Student: What is the starting design, and how does it sit? I have these sequences.

Target, a YCII-related domain-containing protein from Actinomycetaceae: MKVLVEYLYDESKSAQMDEVRPKHRAHLQSLFEKDIVVASGPLEGSGAPGAVLLLNAASEGEALELLAEDPFFVGGFVAKRTARTWNPVIGIFA

Starting 68-residue minibinder: SEEDRRREIERLERLIAFLERRLEEVTGKLEAALRAPNPDRARIERLRRRVDRVTRAIAEAKEELAAV

Computed backbone of the complex, before any changes:
């Protein structure tokens, strides 16, 4: 099933995140190659800095566990994570 | 350490089991898409690429496990 995960970033850590971002992106690319990550990207525009990640997982808990080694999460740059089951009924993810 | 090695073995075994479930699910979707009365060629091609990625990921995880 699909699980939608949101990251809320700690704004005070943006410089540290910039240093770690290449490792973060490489990690997510490896999860994409395993069919764990379907899509991932930063939230842009006005509002708090964050990201949306779409995963294949058996539960919301498994989705967060599958992301436990993300360098952004390990580094302490993610102030809050939420996970919610999502059913894409229209589009290429259906 | 021996605890680190055992933890890595357990991690890889769980990953392989997950990937084998993914392969079954994606292969089933591909088979259903191929049987559809009006086949969606773009969807079939995306599903074939997913099968290829998961198959490769299983092989890599098994190689890593053998080397631990």
């Amino acid at each position: 099933m699909k699980v939608l995960v949101e990251y809320l970033y700690d704004e005070s850590k943006s410089a540290q995140m910039d240093e770690v971002r290449p490792k973060h992106r490489a990690h997510l690319q490896s999860l994409f190659e395993k069919d764990i990550v379907v899509a991932s990207g930063p939230l842009e525009g006005s509002g708090a800095p964050g990201a949306v990640l779409l995963l294949n997982a058996a539960s919301e808990g498994e989705a967060l566990e599958l992301l436990a080694e993300d360098p952004f999460f390990v580094g302490g740059f993610v102030a809050k994570r939420t996970a919610r089951t999502w059913n894409p009924v229209i589009g290429i993810f259906a | 350490s021996e605890e680190d090695r055992r933890r890595e073995i357990e991690r890889l075994e769980r990953l392989i089991a997950f990937l084998e479930r993914r392969l079954e699910e994606v292969t089933g979707k591909l088979e259903a898409a191929l049987r559809a009365p009006n086949p969606d060629r773009a969807r079939i091609e995306r599903l074939r690429r997913r099968v290829d990625r998961v198959t490769r990921a299983i092989a890599e995880a098994k190689e890593e496990l053998a080397a631990v």

Tutor: Two binder helices lie across the target's F32 to I36 stretch. L15, L19 and A57 meet target K34, R22 and R50 form salt bridges with target D35, and R43 and R46 reach target A94 and I92. Every structure and binding outcome here is a computed prediction, not a measurement.

Student: Would R22L+R50Y+R53E+R56Y help or hurt the predicted interaction?

Tutor: Hurt, badly, leaving no reliable pose. Both salt-bridge partners of target D35 disappear and an acid arrives near target E33, plausibly spoiling the charge match, though no single mutation can be blamed.

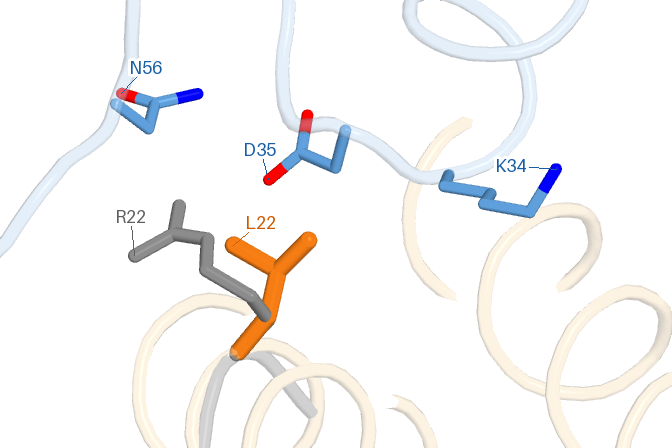
R22L, laid onto the earlier pose near target K34, D35 and N56, with the old side chain gray, the new orange and target residues blue. Only one of the repeated predictions is pictured each time, with dashes for its possible hydrogen bonds; the description keeps to bonds found in a majority of the models.

Student: True or false: F18I weakens predicted binding.

Tutor: False, it strengthens it. The ring lay against target I36 and L66, whereas isoleucine meets target E62, and binder R14 gains a salt bridge to target E65. Other contacts with target K34 and D35 are lost, so the smaller side chain may let the helix resettle. This becomes the working design.

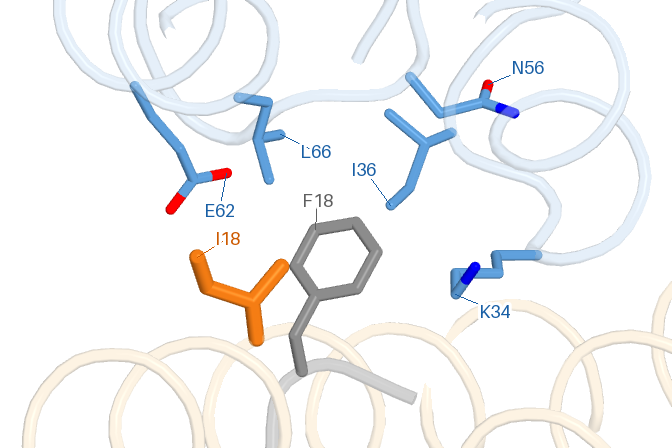
F18I with target I36, E62 and L66.

Student: What is the expected outcome of V54I?

Tutor: Likely comparable to the working design. Either side chain rests against target D35, so the extra carbon adds no new partner. Valine stays.

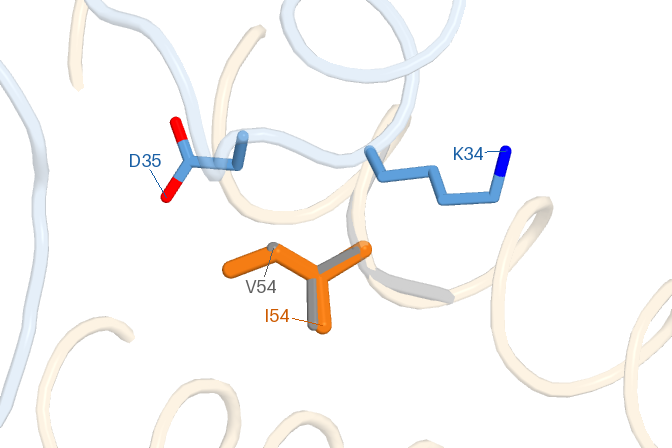
V54I with target K34 and D35.

Student: Would R46Y help or hurt?

Tutor: Neither, really, in the prediction. Arginine only grazed target I92, while tyrosine lies against I92 and F93, and binder R43 hydrogen-bonds to the target's A94 backbone. These contacts bring no clear benefit, and the mutation is set aside.

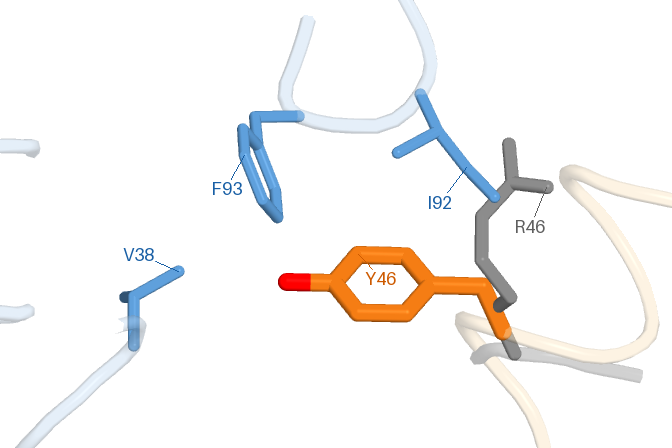
R46Y with target V38, I92 and F93.

Student: True or false: I44V+I58L weakens modelled binding.

Tutor: False, it gets stronger, and both are kept. Neither position steadily contacts the target, before or after. Yet binder L15 and L19 regain target K34, and R22 regains its bridge to target D35, perhaps through altered packing between the helices.

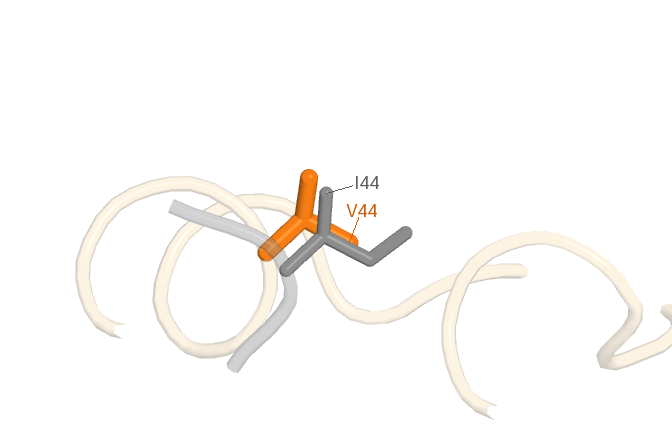
I44V, with no target residue close enough to draw.

Student: What is expected from V54I on this new background?

Tutor: Likely impaired, so valine stays. Position 54 still touches target D35, but binder R22 trades its salt bridge and backbone hydrogen bond there for a hydrogen bond to the target's N56 backbone. The added bulk may displace that arginine.

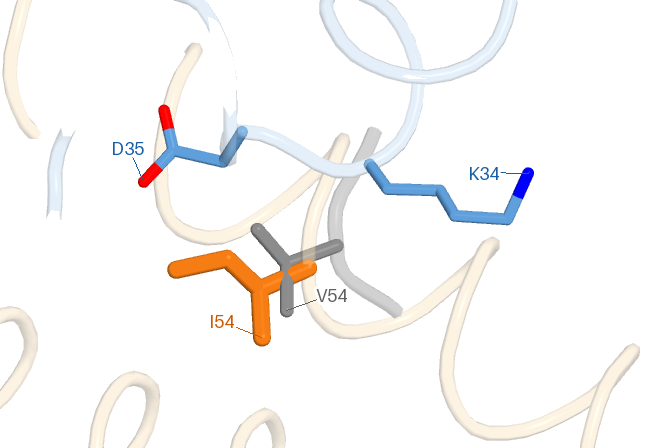
V54I with target K34 and D35.

Student: Would R53L help or hurt?

Tutor: Hurt, with a large predicted loss. Arginine lay along target F32 and E33 and formed a salt bridge with D35, while leucine keeps only E33. This site seems to need both reach and positive charge.

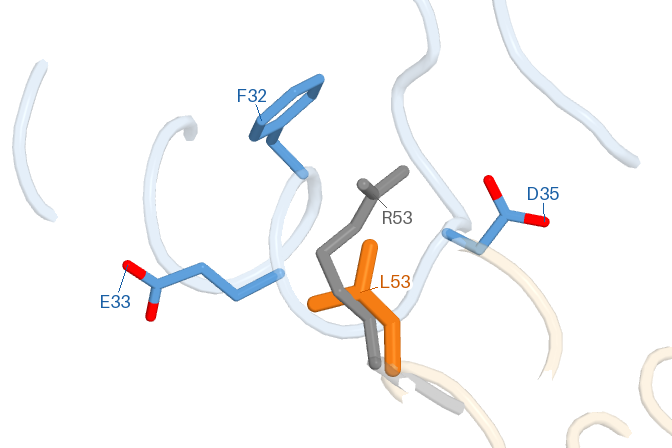
R53L with target F32, E33 and D35.

Student: True or false: L19H lowers predicted affinity.

Tutor: True, sharply. Leucine rested against target K34, but histidine merely brushes target I36, and binder L15 loses K34 too. A polar ring probably fits poorly against the lysine's hydrocarbon stem.

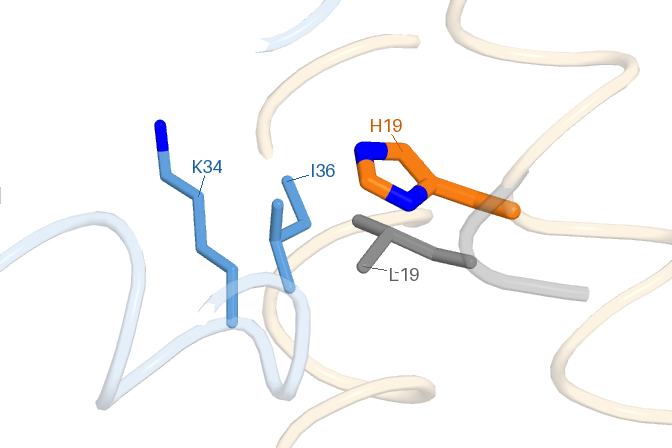
L19H with target K34 and I36.

Student: How should R22M+R43K+V54I fare?

Tutor: Likely improved, and all three carry forward. M22 replaces arginine's polar bonds to target D35 with packing against D35 and I36. K43 loses the hydrogen bond to target A94, I54 stays against target D35, and binder R46 gains a hydrogen bond to the target's I92 backbone. Isoleucine may be easier to accommodate without R22, but no mutation earns separate credit.

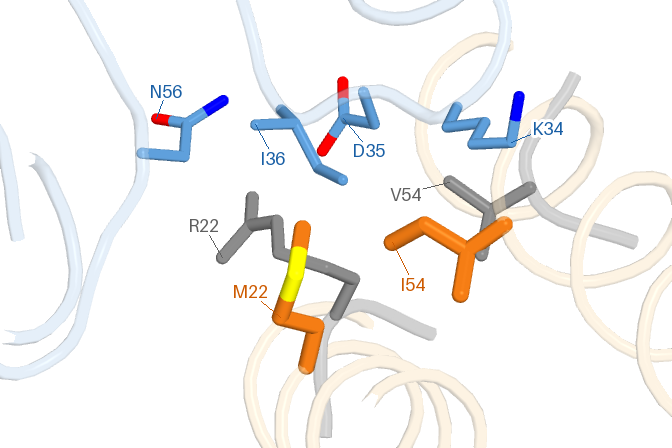
R22M and V54I with target K34, D35, I36 and N56.

Student: Would E24P+A42L+R46Y+R49G help or hurt?

Tutor: Help, by the prediction, making this the working design. Y46 trades that hydrogen bond for ring contact with target I92 and F93, L42 newly grazes I92, and K43 hydrogen-bonds to the target's A94 backbone. Positions 24 and 49 remain off the interface. Covering a hydrophobic patch could help, but R46Y alone was neutral earlier, so the gain belongs to the set.

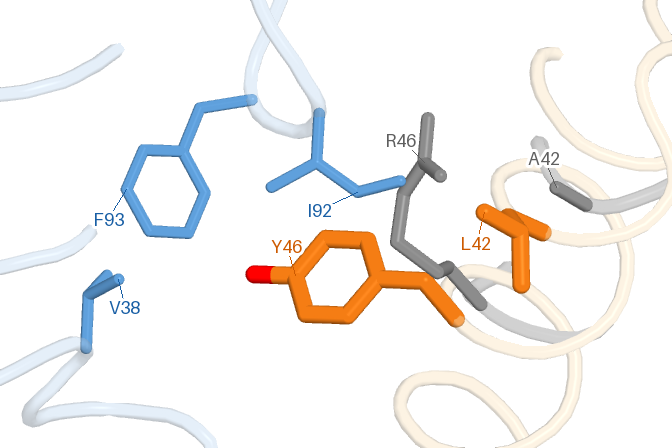
R46Y and A42L with target V38, I92 and F93.

Student: True or false: R11K+L15Y+L19V+R53I weakens predicted binding.

Tutor: True, greatly. K11 gains a salt bridge to target E69 and Y15 adds target I36, but V19 loses its slight touch on target K34. I53 shifts from target F32 and E33 to K34 and D35, without the salt bridge. Given R53L, losing that arginine is a likely contributor.

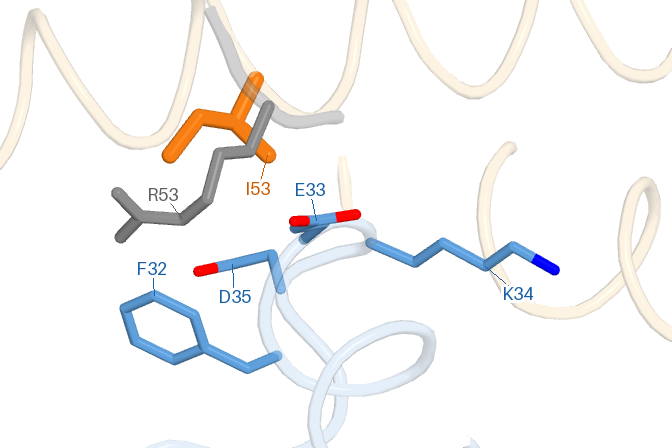
R53I with target F32, E33, K34 and D35.

Student: What is the forecast for L19I?

Tutor: Likely impaired. Leucine only skims target K34 by now, and isoleucine loses steady contact. So small a change hardly explains the result, though branching near the backbone may suit this helix less well.

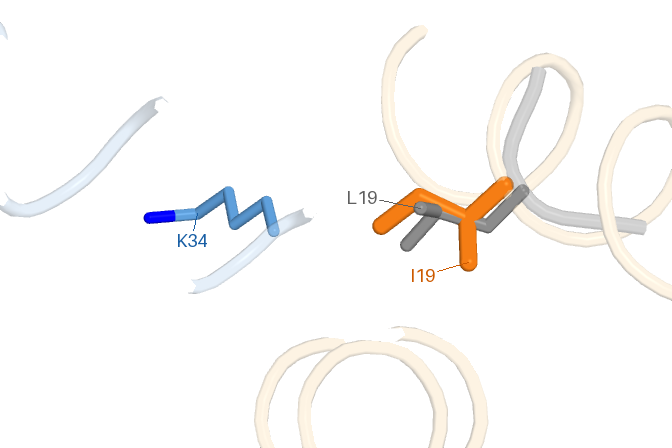
L19I with target K34.

Student: Would K43P help or hurt?

Tutor: Hurt, in the model. The hydrogen bond to the target's A94 backbone gives way to a faint contact with target I92. Proline has no hydrogen to donate, which probably matters here.

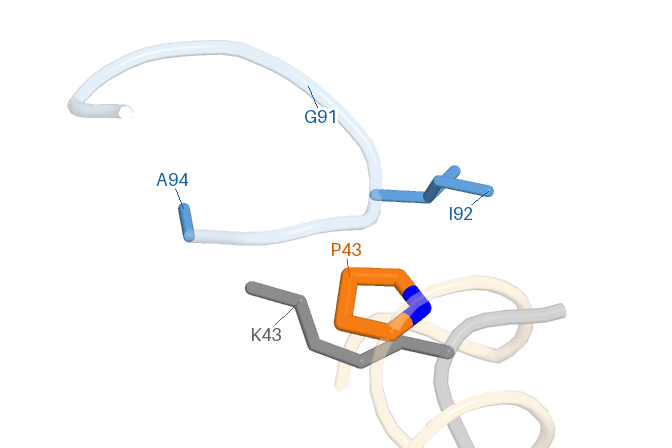
K43P with target G91, I92 and A94.

Student: True or false: R21E+R53L+A57L weakens modelled binding.

Tutor: True, so severely that no dependable pose emerges. R21 had touched target A58 and paired with target E62, which glutamate would repel. R53L was already costly alone, and leucine may crowd target K34 where A57 fitted.

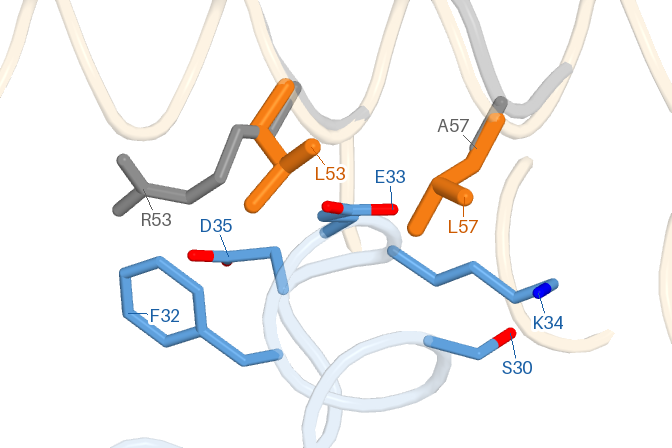
R53L and A57L, laid onto the earlier pose near target F32, E33, K34 and D35.

Student: What is expected of I18V+L19I+R21K+R50S?

Tutor: Likely impaired. V18 moves from target E62 to L66, I19 loses target K34, and K21 gives up the salt bridge to target E62. S50 avoids the like charge of target K2 but keeps only a hydrogen bond to target D35. Two lost bridges could matter, although L19I is unfavorable by itself.

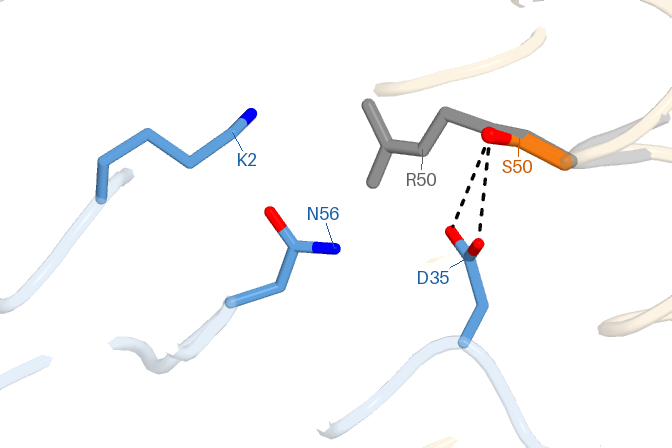
R50S with target K2, D35 and N56.

Student: Would L15M help or hurt?

Tutor: Neither, really, as computed. Methionine keeps target K34 and adds I36, suggesting that another flexible hydrophobic side chain serves about equally well. Leucine stays.

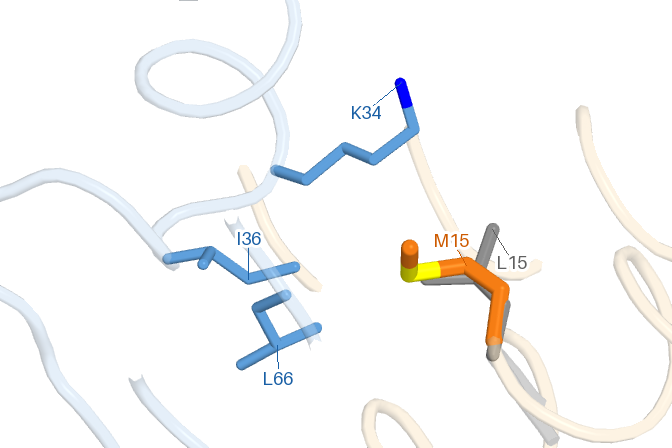
L15M with target K34, I36 and L66.

Student: True or false: R21E+Y46E+I54E lowers predicted affinity.

Tutor: True, drastically, and the pose becomes uncertain. Acids replace residues that faced target E62, the I92 and F93 patch, and D35. Charge repulsion and lost hydrophobic contact probably combine.

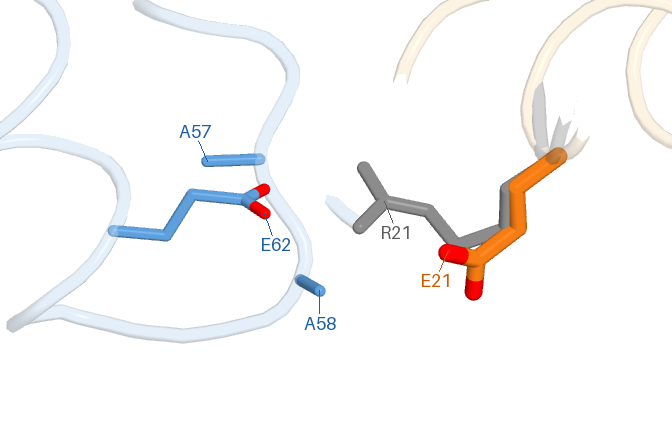
R21E, laid onto the earlier pose near target A57, A58 and E62.

Student: How should L15A+R21Q fare?

Tutor: Likely much impaired. A15 no longer reaches target K34, and Q21 loses target A58 and the salt bridge to E62. Helix 1 apparently loses two anchors, whose separate costs are unknown.

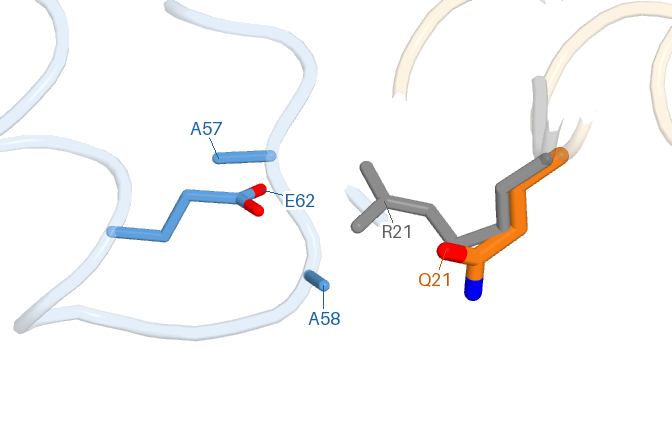
R21Q with target A57, A58 and E62.

Student: Which design is best overall?

Tutor: The one carrying F18I+R22M+E24P+A42L+R43K+I44V+R46Y+R49G+V54I+I58L. It has a confident modelled interface and is predicted to bind far better than the start.

Its sequence: SEEDRRREIERLERLIAILERMLPEVTGKLEAALRAPNPDRLKVEYLRGRVDRITRALAEAKEELAAV

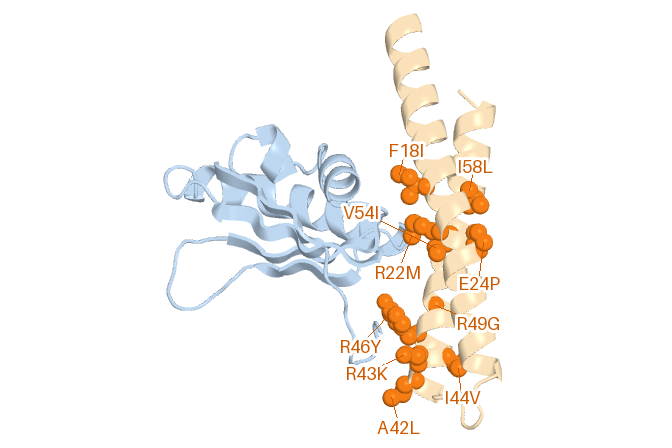
The final complex, with the target pale blue, the binder pale orange and side chains that differ from the start as orange spheres.

Student: So what does this target want from a binder?

Tutor: The predictions favor positive charge facing its acids: binder R53 and R50 at target D35, and R21 at target E62. The evidence is clearest for R53, since the other two only change alongside further mutations.

Around those, they favor aliphatic side chains: leucine or methionine at 15 and leucine at 19 near target K34, and isoleucine over phenylalanine at 18. The best design also sets A57 against target K34, M22 and I54 against target D35, and Y46 on target I92 and F93, though I54 and Y46 bring no gain alone. Position 43 appears to want a hydrogen-bond donor for the target's A94 backbone.

They argue against acids facing target E33, D35 or E62, hydrophobic replacements for R53, histidine or isoleucine at 19, and proline at 43. Extra contacts alone do not ensure better predicted binding.